# Side-chain replacements in a nanobody designed against a bAvd-like protein

## Target and starting design

The target is a bAvd-like domain-containing protein from an unclassified member of the Parcubacteria group, and its sequence may represent a single domain. The binder is a 126-residue nanobody.

Target sequence: MLDYADLVIFQKTYDLTLRMYPVISRFPKNQRYVLGQRIENILVSMILDIVEINKERGRDRSIKMKVLSDNLDDLKVLVRLAKDLRFISIKKYAIFIEKISEIGKLLGGWQKTLI

Starting nanobody: QVQLQESGGGLVQAGGSLTLSCAVSGLTSSIGYLGWFRQAPGKEREFVAAINVLGGSTYYTDSVKGRFTISRDNAKNTVFLQMNSLKPEDTAVYYCAALEYLFGAGIHGKDKYAYWGQGTQVTVSS

Modelled complex:
Amino acid sequence: MLDYADLVIFQKTYDLTLRMYPVISRFPKNQRYVLGQRIENILVSMILDIVEINKERGRDRSIKMKVLSDNLDDLKVLVRLAKDLRFISIKKYAIFIEKISEIGKLLGGWQKTLI
Amino acid sequence: QVQLQESGGGLVQAGGSLTLSCAVSGLTSSIGYLGWFRQAPGKEREFVAAINVLGGSTYYTDSVKGRFTISRDNAKNTVFLQMNSLKPEDTAVYYCAALEYLFGAGIHGKDKYAYWGQGTQVTVSS
Repeated sequence: MLDYADLVIFQKTYDLTLRMYPVISRFPKNQRYVLGQRIENILVSMILDIVEINKERGRDRSIKMKVLSDNLDDLKVLVRLAKDLRFISIKKYAIFIEKISEIGKLLGGWQKTLI
Repeated sequence: QVQLQESGGGLVQAGGSLTLSCAVSGLTSSIGYLGWFRQAPGKEREFVAAINVLGGSTYYTDSVKGRFTISRDNAKNTVFLQMNSLKPEDTAVYYCAALEYLFGAGIHGKDKYAYWGQGTQVTVSS
């Protein structure tokens, strides 16, 4: 079993977090506490979810992967909202959505290793 | 401070239905999930159901799937557990609990939940 730091899904999720945090820090002050903080919480939770999934060898792994998948879906919605509110540019939105979609494909591949 | 107060417990016959409510106050953006646990006499507190407060995704332990439904009224900050087709095995004290997003992979484990209600008794007679 690979260490979590060797997993491509971890590396991509960690990189996305590093790229998004500075962008969120520039949200309008009151939206940073509402929308920004929610996005930050999801990003960090996904990193920790991957660590926990990598430790899991039983049926709980599929539950944990569902939690991660649901967090990815929620993140897409919130990033779109940030774009629609003009807190991020259309260009940054496209980059973030592409990275989120890539993580989703990696999760799908990771789920197949359970079979 | 996150505060949770359960209500709606009681005595019900097997096959019957009951709705539990949990009034929630003090939610912060770090809280990602609201859930229900139960504890039968002499047993450990066990996961029943949870709901993601943002996207509304639901999670259930296998023994309650198809019989129990967790839901949330965002306007009133209330979480519900609709319990149908109740069995004597469902007899327990039911607890409402809150989990931070950081611990989402631990959604089924009592040890990750930091906030708990006082509990409400559900008794299912045969």

The site is a largely helical surface that mixes the acidic target residues D49, E52, D60, D70 and D74 with nonpolar V44, L48 and V67. All three nanobody binding loops, CDR1 to CDR3, reach the target. Numbering is sequential along each chain rather than by an antibody scheme.

Both the structures and the changes in binding come from a computer model's assessment of predicted interfaces, not from measurement. Every replacement is in the nanobody, and each mutant is built from and compared with the incumbent, the best design so far.

## S29F/Y33D

S29F/Y33D is predicted to bind worse than the starting design. In CDR1, S29 hydrogen-bonds to target Q37 and, through its backbone, to N41, while nanobody Y33 bonds to target N71. Phenylalanine has no hydroxyl, and aspartate is much shorter than tyrosine, so either may cost a bond. The model cannot place the mutant reliably, leaving its contacts unknown.

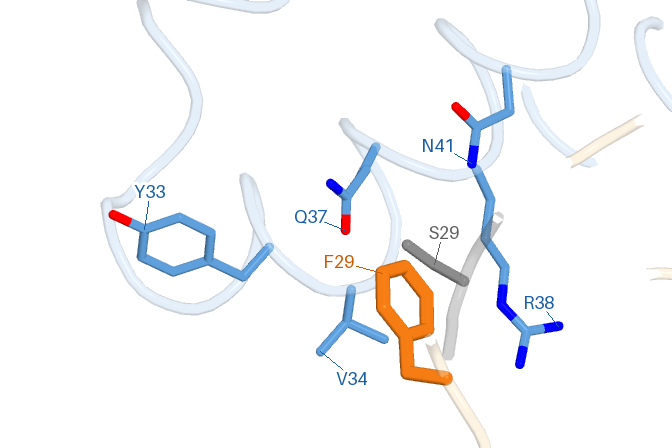
S29F is overlaid on the earlier pose near target Q37, R38 and N41, with the old side chain gray, the new one orange and target residues blue. Throughout, dashed lines are the polar contacts of just the one model drawn; the text counts only contacts that most of the models share.

## L102Y/H108F

L102Y/H108F comes out behind in the prediction. In CDR3, L102 rests against target V44 and L48, and H108 lies against D60 and K64, hydrogen-bonding to D60. Tyrosine may fit the nonpolar patch poorly, and phenylalanine cannot keep that bond, but no dependable binding arrangement emerges to test either idea.

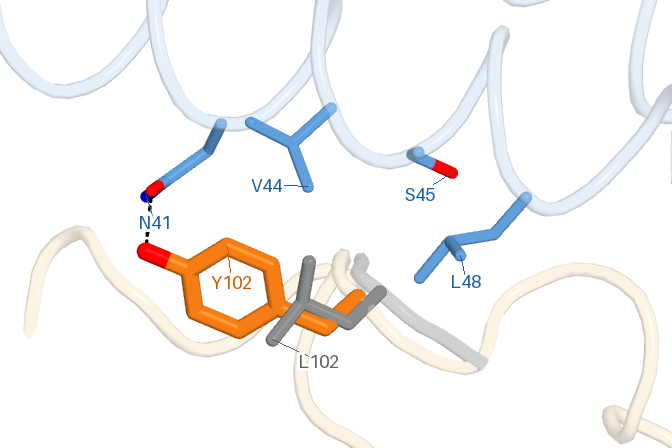
L102Y is shown with target N41, V44, S45 and L48.

## N52H/Y101W

N52H/Y101W is inferior by the score. N52 in CDR2 hydrogen-bonds to target D74, and Y101 in CDR3 leans on target N41. Both replacements add bulk that may disturb these contacts, although the mutant's position is too uncertain to tell.

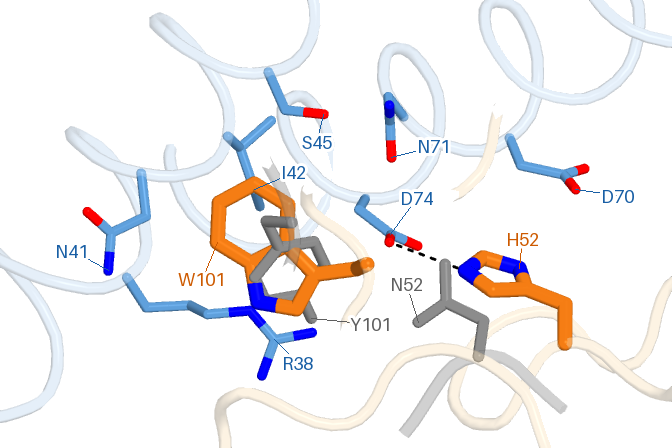
Y101W and N52H are shown with target residues including N41, S45, N71 and D74.

## S29G/G104Q

S29G/G104Q is predicted to diminish binding. Glycine removes the hydroxyl that S29 offers target Q37, while glutamine adds a side chain where CDR3 only grazes target D49 and V67. A lost bond or crowding could be responsible; the model settles on no clear orientation.

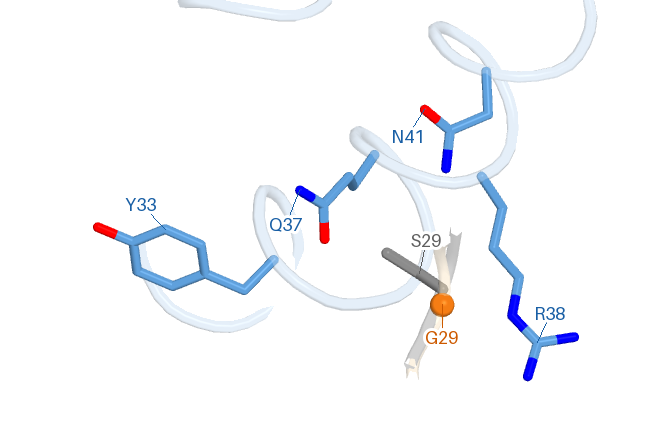
S29G is overlaid on the earlier pose beside target Q37, R38 and N41.

## S30L/L102W

The prediction puts S30L/L102W behind the incumbent. S30 in CDR1 makes only slight contact with target N41, a polar partner with little to offer leucine. Tryptophan, like tyrosine before it, may be too broad for the place L102 occupies against target V44 and L48. The modelled complex is unreliable, so both explanations are tentative.

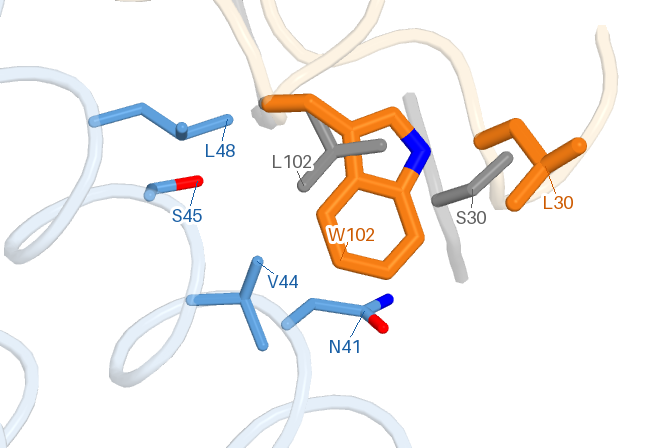
L102W and S30L are shown with target N41, V44, S45 and L48.

## S57E/Y101S

S57E/Y101S is expected to bind worse. S57 in CDR2 sits against target D70 and hydrogen-bonds to it, so glutamate plausibly brings two negative charges together. Serine at 101 also removes the ring beside target N41. The new contacts cannot be assigned with confidence.

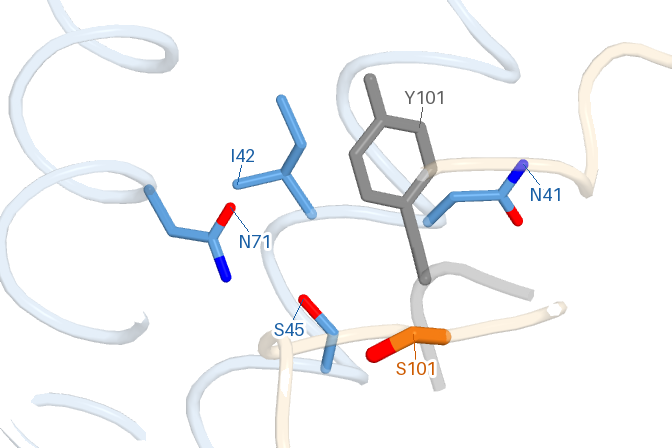
Y101S is overlaid on the earlier pose near target N41, I42, S45 and N71.

## Y33L/Y59V

By the score, Y33L/Y59V is inferior. Y59 in CDR2 does two jobs, lying against target K66 and V67 and hydrogen-bonding to D70. Valine is shorter and lacks the hydroxyl, and leucine at 33 likewise cannot bond to target N71. Either loss may matter, but the mutant has no well-defined placement.

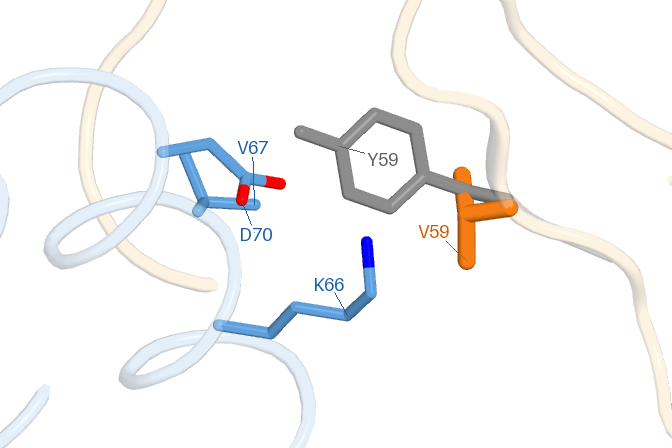
Y59V is overlaid on the earlier pose with target K66, V67 and D70.

## Y33R/N52D

Y33R/N52D is predicted to bind worse. It exchanges the hydrogen-bond partners of target N71 and D74 for charged residues. Aspartate at 52 probably repels D74, while the effect of arginine at 33 is unclear, since the model finds no convincing complex. The starting design remains the incumbent.

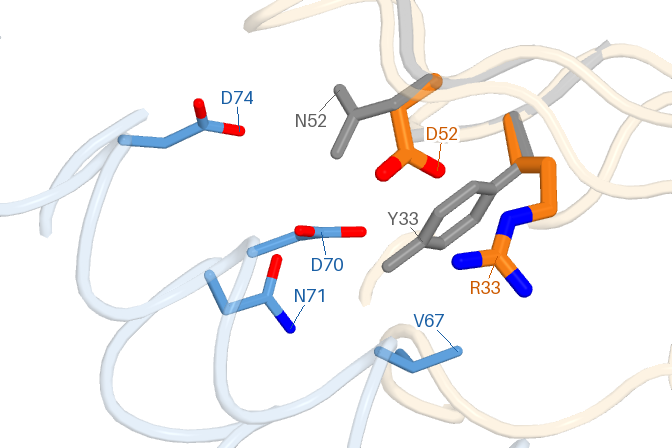
Y33R and N52D are overlaid on the earlier pose with target V67, D70, N71 and D74.

## N52R/H108L

N52R/H108L is predicted to boost binding greatly and becomes the incumbent. Where N52 makes a hydrogen bond to target D74, R52 forms a salt bridge, and it also lies along target D70 and N71 and bonds to N71. A long, positive side chain appears well matched to this acidic patch.

L108 gives up histidine's bond to target D60 but stays against that residue, with I63 replacing K64 as its other neighbor. Nanobody Y59 also gains contact with target I63, suggesting a small nonpolar cluster. The gain comes despite the loss of three other contacts: from the S29 backbone to target N41, from nanobody Y33 to target N71, and from L54 to target L78. Neither replacement is tested alone, so the credit belongs to the pair.

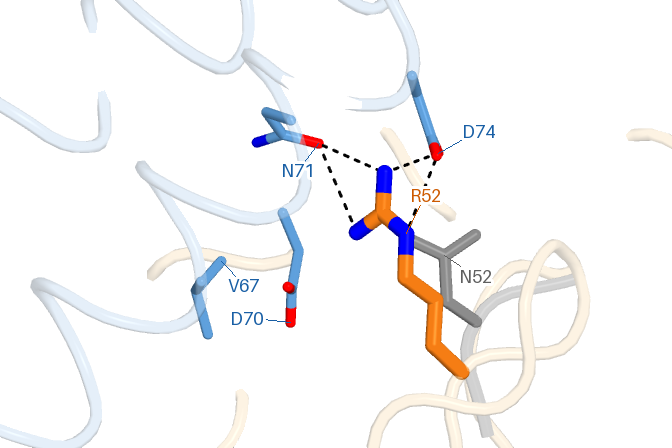
N52R is shown with target V67, D70, N71 and D74.

## L54F/G104P

L54F/G104P falls far behind the new incumbent in the prediction. L54 in CDR2 rests against target D74, whereas F54 scarcely reaches it. P104 presses against target S45 and V67, making closer contact than glycine does. The contacts alone do not explain so large a drop; proline may force an unfavorable shape on CDR3.

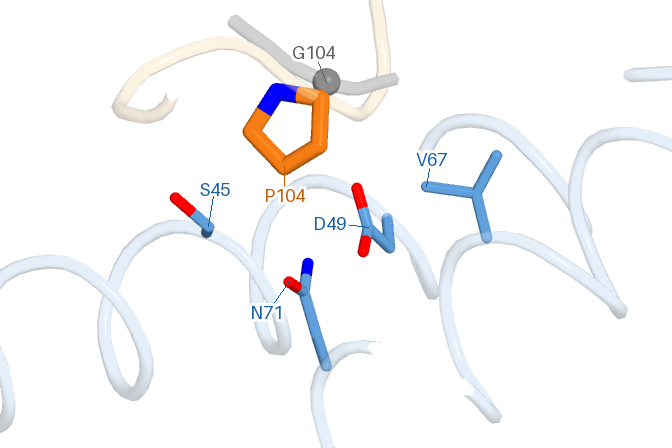
G104P is shown with target S45, D49, V67 and N71.

## Y33L/Y59K

Y33L/Y59K is predicted to bind much worse. Nanobody Y33 now only brushes target V67 and N71, while Y59 spans target I63, K66 and V67 and bonds to D70. Lysine could pair with D70, but it lacks the ring and brings positive charge near K66. The model offers no trustworthy structure to check this.

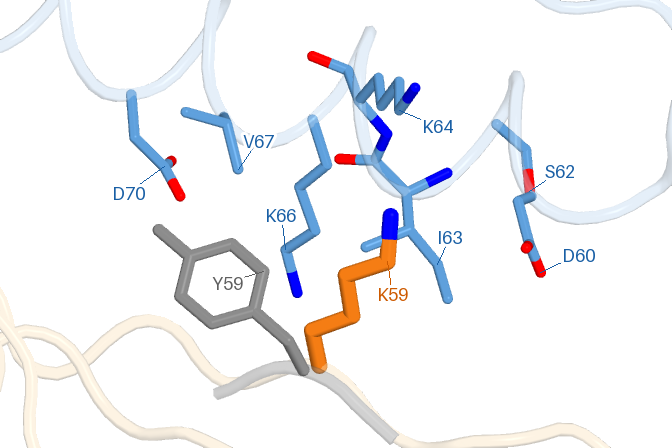
Y59K is overlaid on the earlier pose among target residues including I63, K66, V67 and D70.

## Y33E/Y59K

Y33E/Y59K is also far inferior by the score, again without a reliable placement. The similar outcome with either leucine or glutamate at 33 casts suspicion on Y59K, which removes the more extensive contacts. Both mutants also lose the tyrosine at 33, however, so the cause is not isolated.

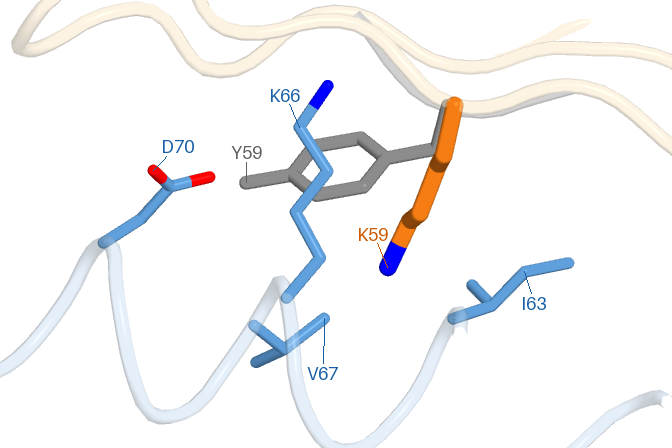
Y59K is overlaid on the earlier pose beside target I63, K66, V67 and D70.

## S57H/L102H

S57H/L102H comes out behind in the prediction. H57 lies against target D70 and hydrogen-bonds to D74, whereas serine bonds to D70. H102 keeps leucine's contact with target V44 and adds a bond to N41. Meanwhile, nanobody R52 loses its contact with target D70. H57 may intrude on the arginine's patch, or polar H102 may suit V44 less well; the added bond evidently does not compensate.

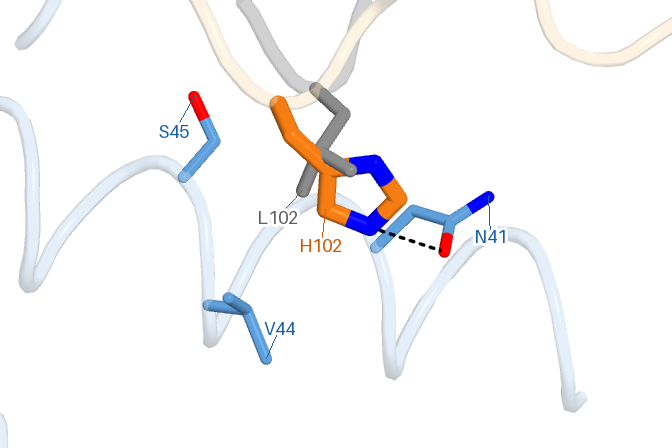
L102H is shown with target N41, V44 and S45.

## T58V/Y59L

T58V/Y59L is predicted to diminish binding. In CDR2, the backbone of T58 hydrogen-bonds to target K66, which V58 merely grazes. L59 keeps contact with target I63 and K66 but loses V67 and the bond to D70. Nanobody S57 gains a bond to K66, while I107 loses contact with V67. As with valine and lysine at 59, the result suggests that tyrosine's combination of ring and hydroxyl is hard to replace.

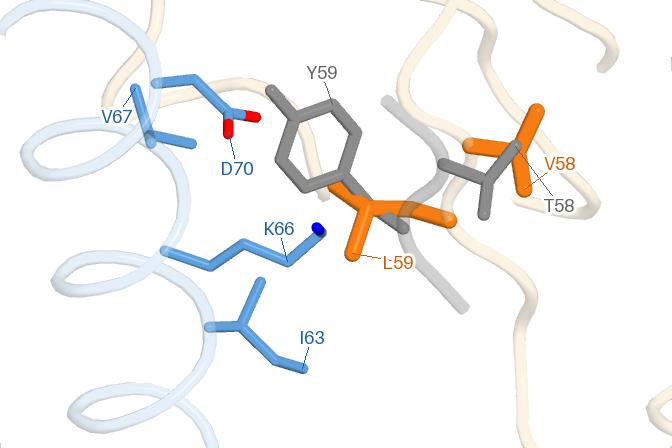
Y59L and T58V are shown with target I63, K66, V67 and D70.

## S29F/L108F

Predicted binding is much worse for S29F/L108F. S29 now has only marginal contact with target R38, while L108 sits against target D60 and I63. Phenylalanine may be too bulky at either position, and each of these rings also appears in an earlier losing mutant. With the placement unresolved, neither can be singled out.

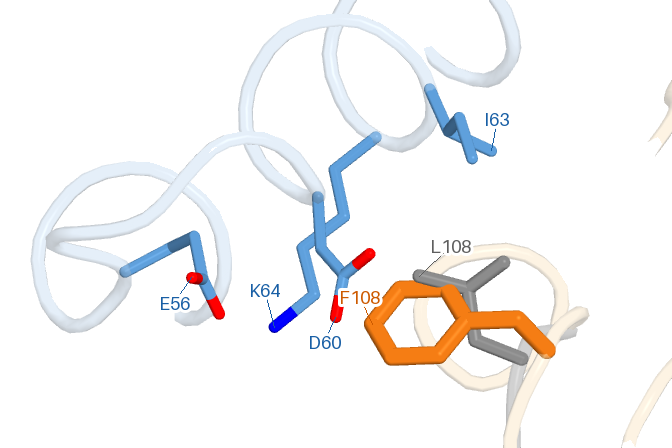
L108F is shown with target E56, D60, I63 and K64.

## Y101N/I107L

Y101N/I107L is predicted to bind better and takes over as the incumbent. The direct contacts of these CDR3 positions are unchanged: residue 101 hydrogen-bonds through its backbone to target S45, and residue 107 rests on target V67. The difference appears at nanobody A105, which gains contact with target K64 and V67. The pair may let the loop seat more closely. A smaller residue at 101 is not necessarily the reason, since serine there belongs to a losing mutant.

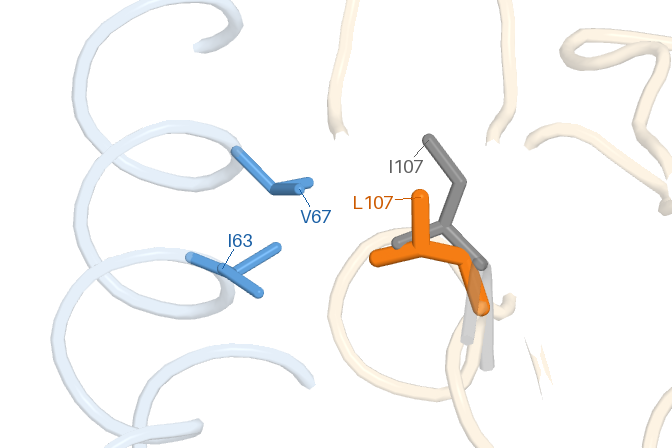
I107L is shown with target I63 and V67.

## R52S/L102H

R52S/L102H ends up far behind in the prediction. S52 makes no persistent contact with the target, forfeiting arginine's salt bridge to D74, bond to N71 and contact with D70. H102 only skims target V44, S45 and L48, whereas leucine sits firmly against V44 and L48. Nanobody A105 loses target V67, and L54 gains target R38. The drop is larger than for the other L102H mutant, which points toward the arginine's importance, although the incumbents and partner replacements differ.

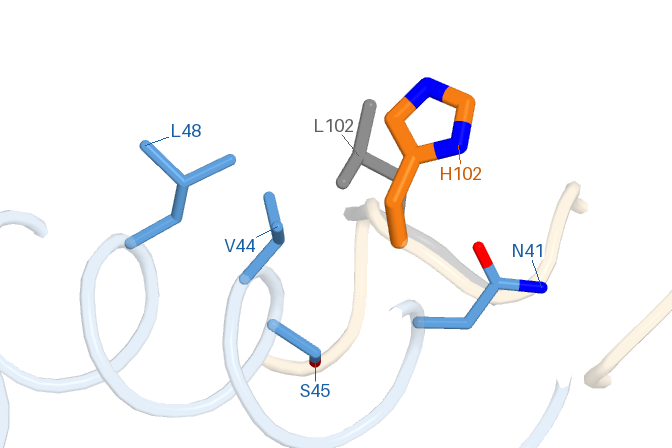
L102H is shown with target N41, V44, S45 and L48.

## The final design

The best design overall carries N52R/Y101N/I107L/H108L. It is predicted to bind far better than the starting nanobody, with moderate confidence in the modelled interface.

Final nanobody: QVQLQESGGGLVQAGGSLTLSCAVSGLTSSIGYLGWFRQAPGKEREFVAAIRVLGGSTYYTDSVKGRFTISRDNAKNTVFLQMNSLKPEDTAVYYCAALENLFGAGLLGKDKYAYWGQGTQVTVSS

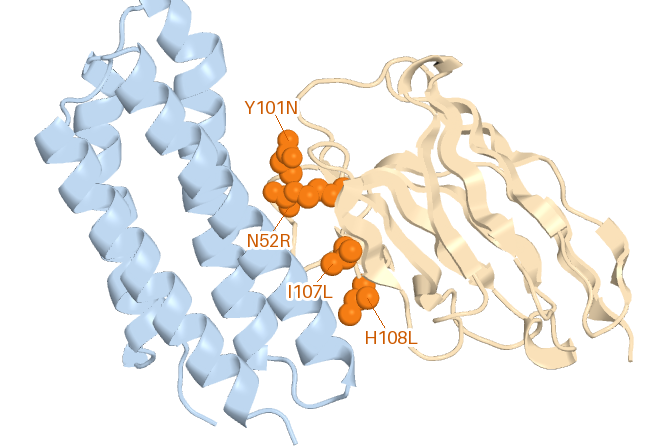
The whole final complex is shown with the target pale blue, the nanobody pale orange and side chains that differ from the start as orange spheres.

## What the predictions favor

The predictions favor an interface carried by CDR2 and CDR3. In CDR2, they favor a long, positive side chain at 52 to reach target D70, N71 and D74, and a small hydrogen-bond donor at 57 for D70. Tyrosine at 59 covers target I63, K66 and V67 while also bonding to D70.

In CDR3, medium-sized aliphatic side chains fare best: L102 against target V44 and L48, L107 against V67, and L108 against D60, I63 and K64. Small A105 lies close to target D49, E52, K64 and V67. Backbone hydrogen bonds join nanobody residues 58, 101 and 105 to target K66, S45 and D49, respectively. Two unaltered nanobody residues add salt bridges, framework D62 with target R59 and K112 with target E52.

Because every mutant combines two replacements, the cautions are provisional. The predictions argue against acidic residues at 52 or 57, rings in place of leucine at 102 or 108, and replacing G104 or the tyrosine at 59. No mutant that alters CDR1 comes out ahead. Extra contacts alone are not enough: the modelled gains accompany matched charge at the acidic patch and a close fit around target I63 and V67.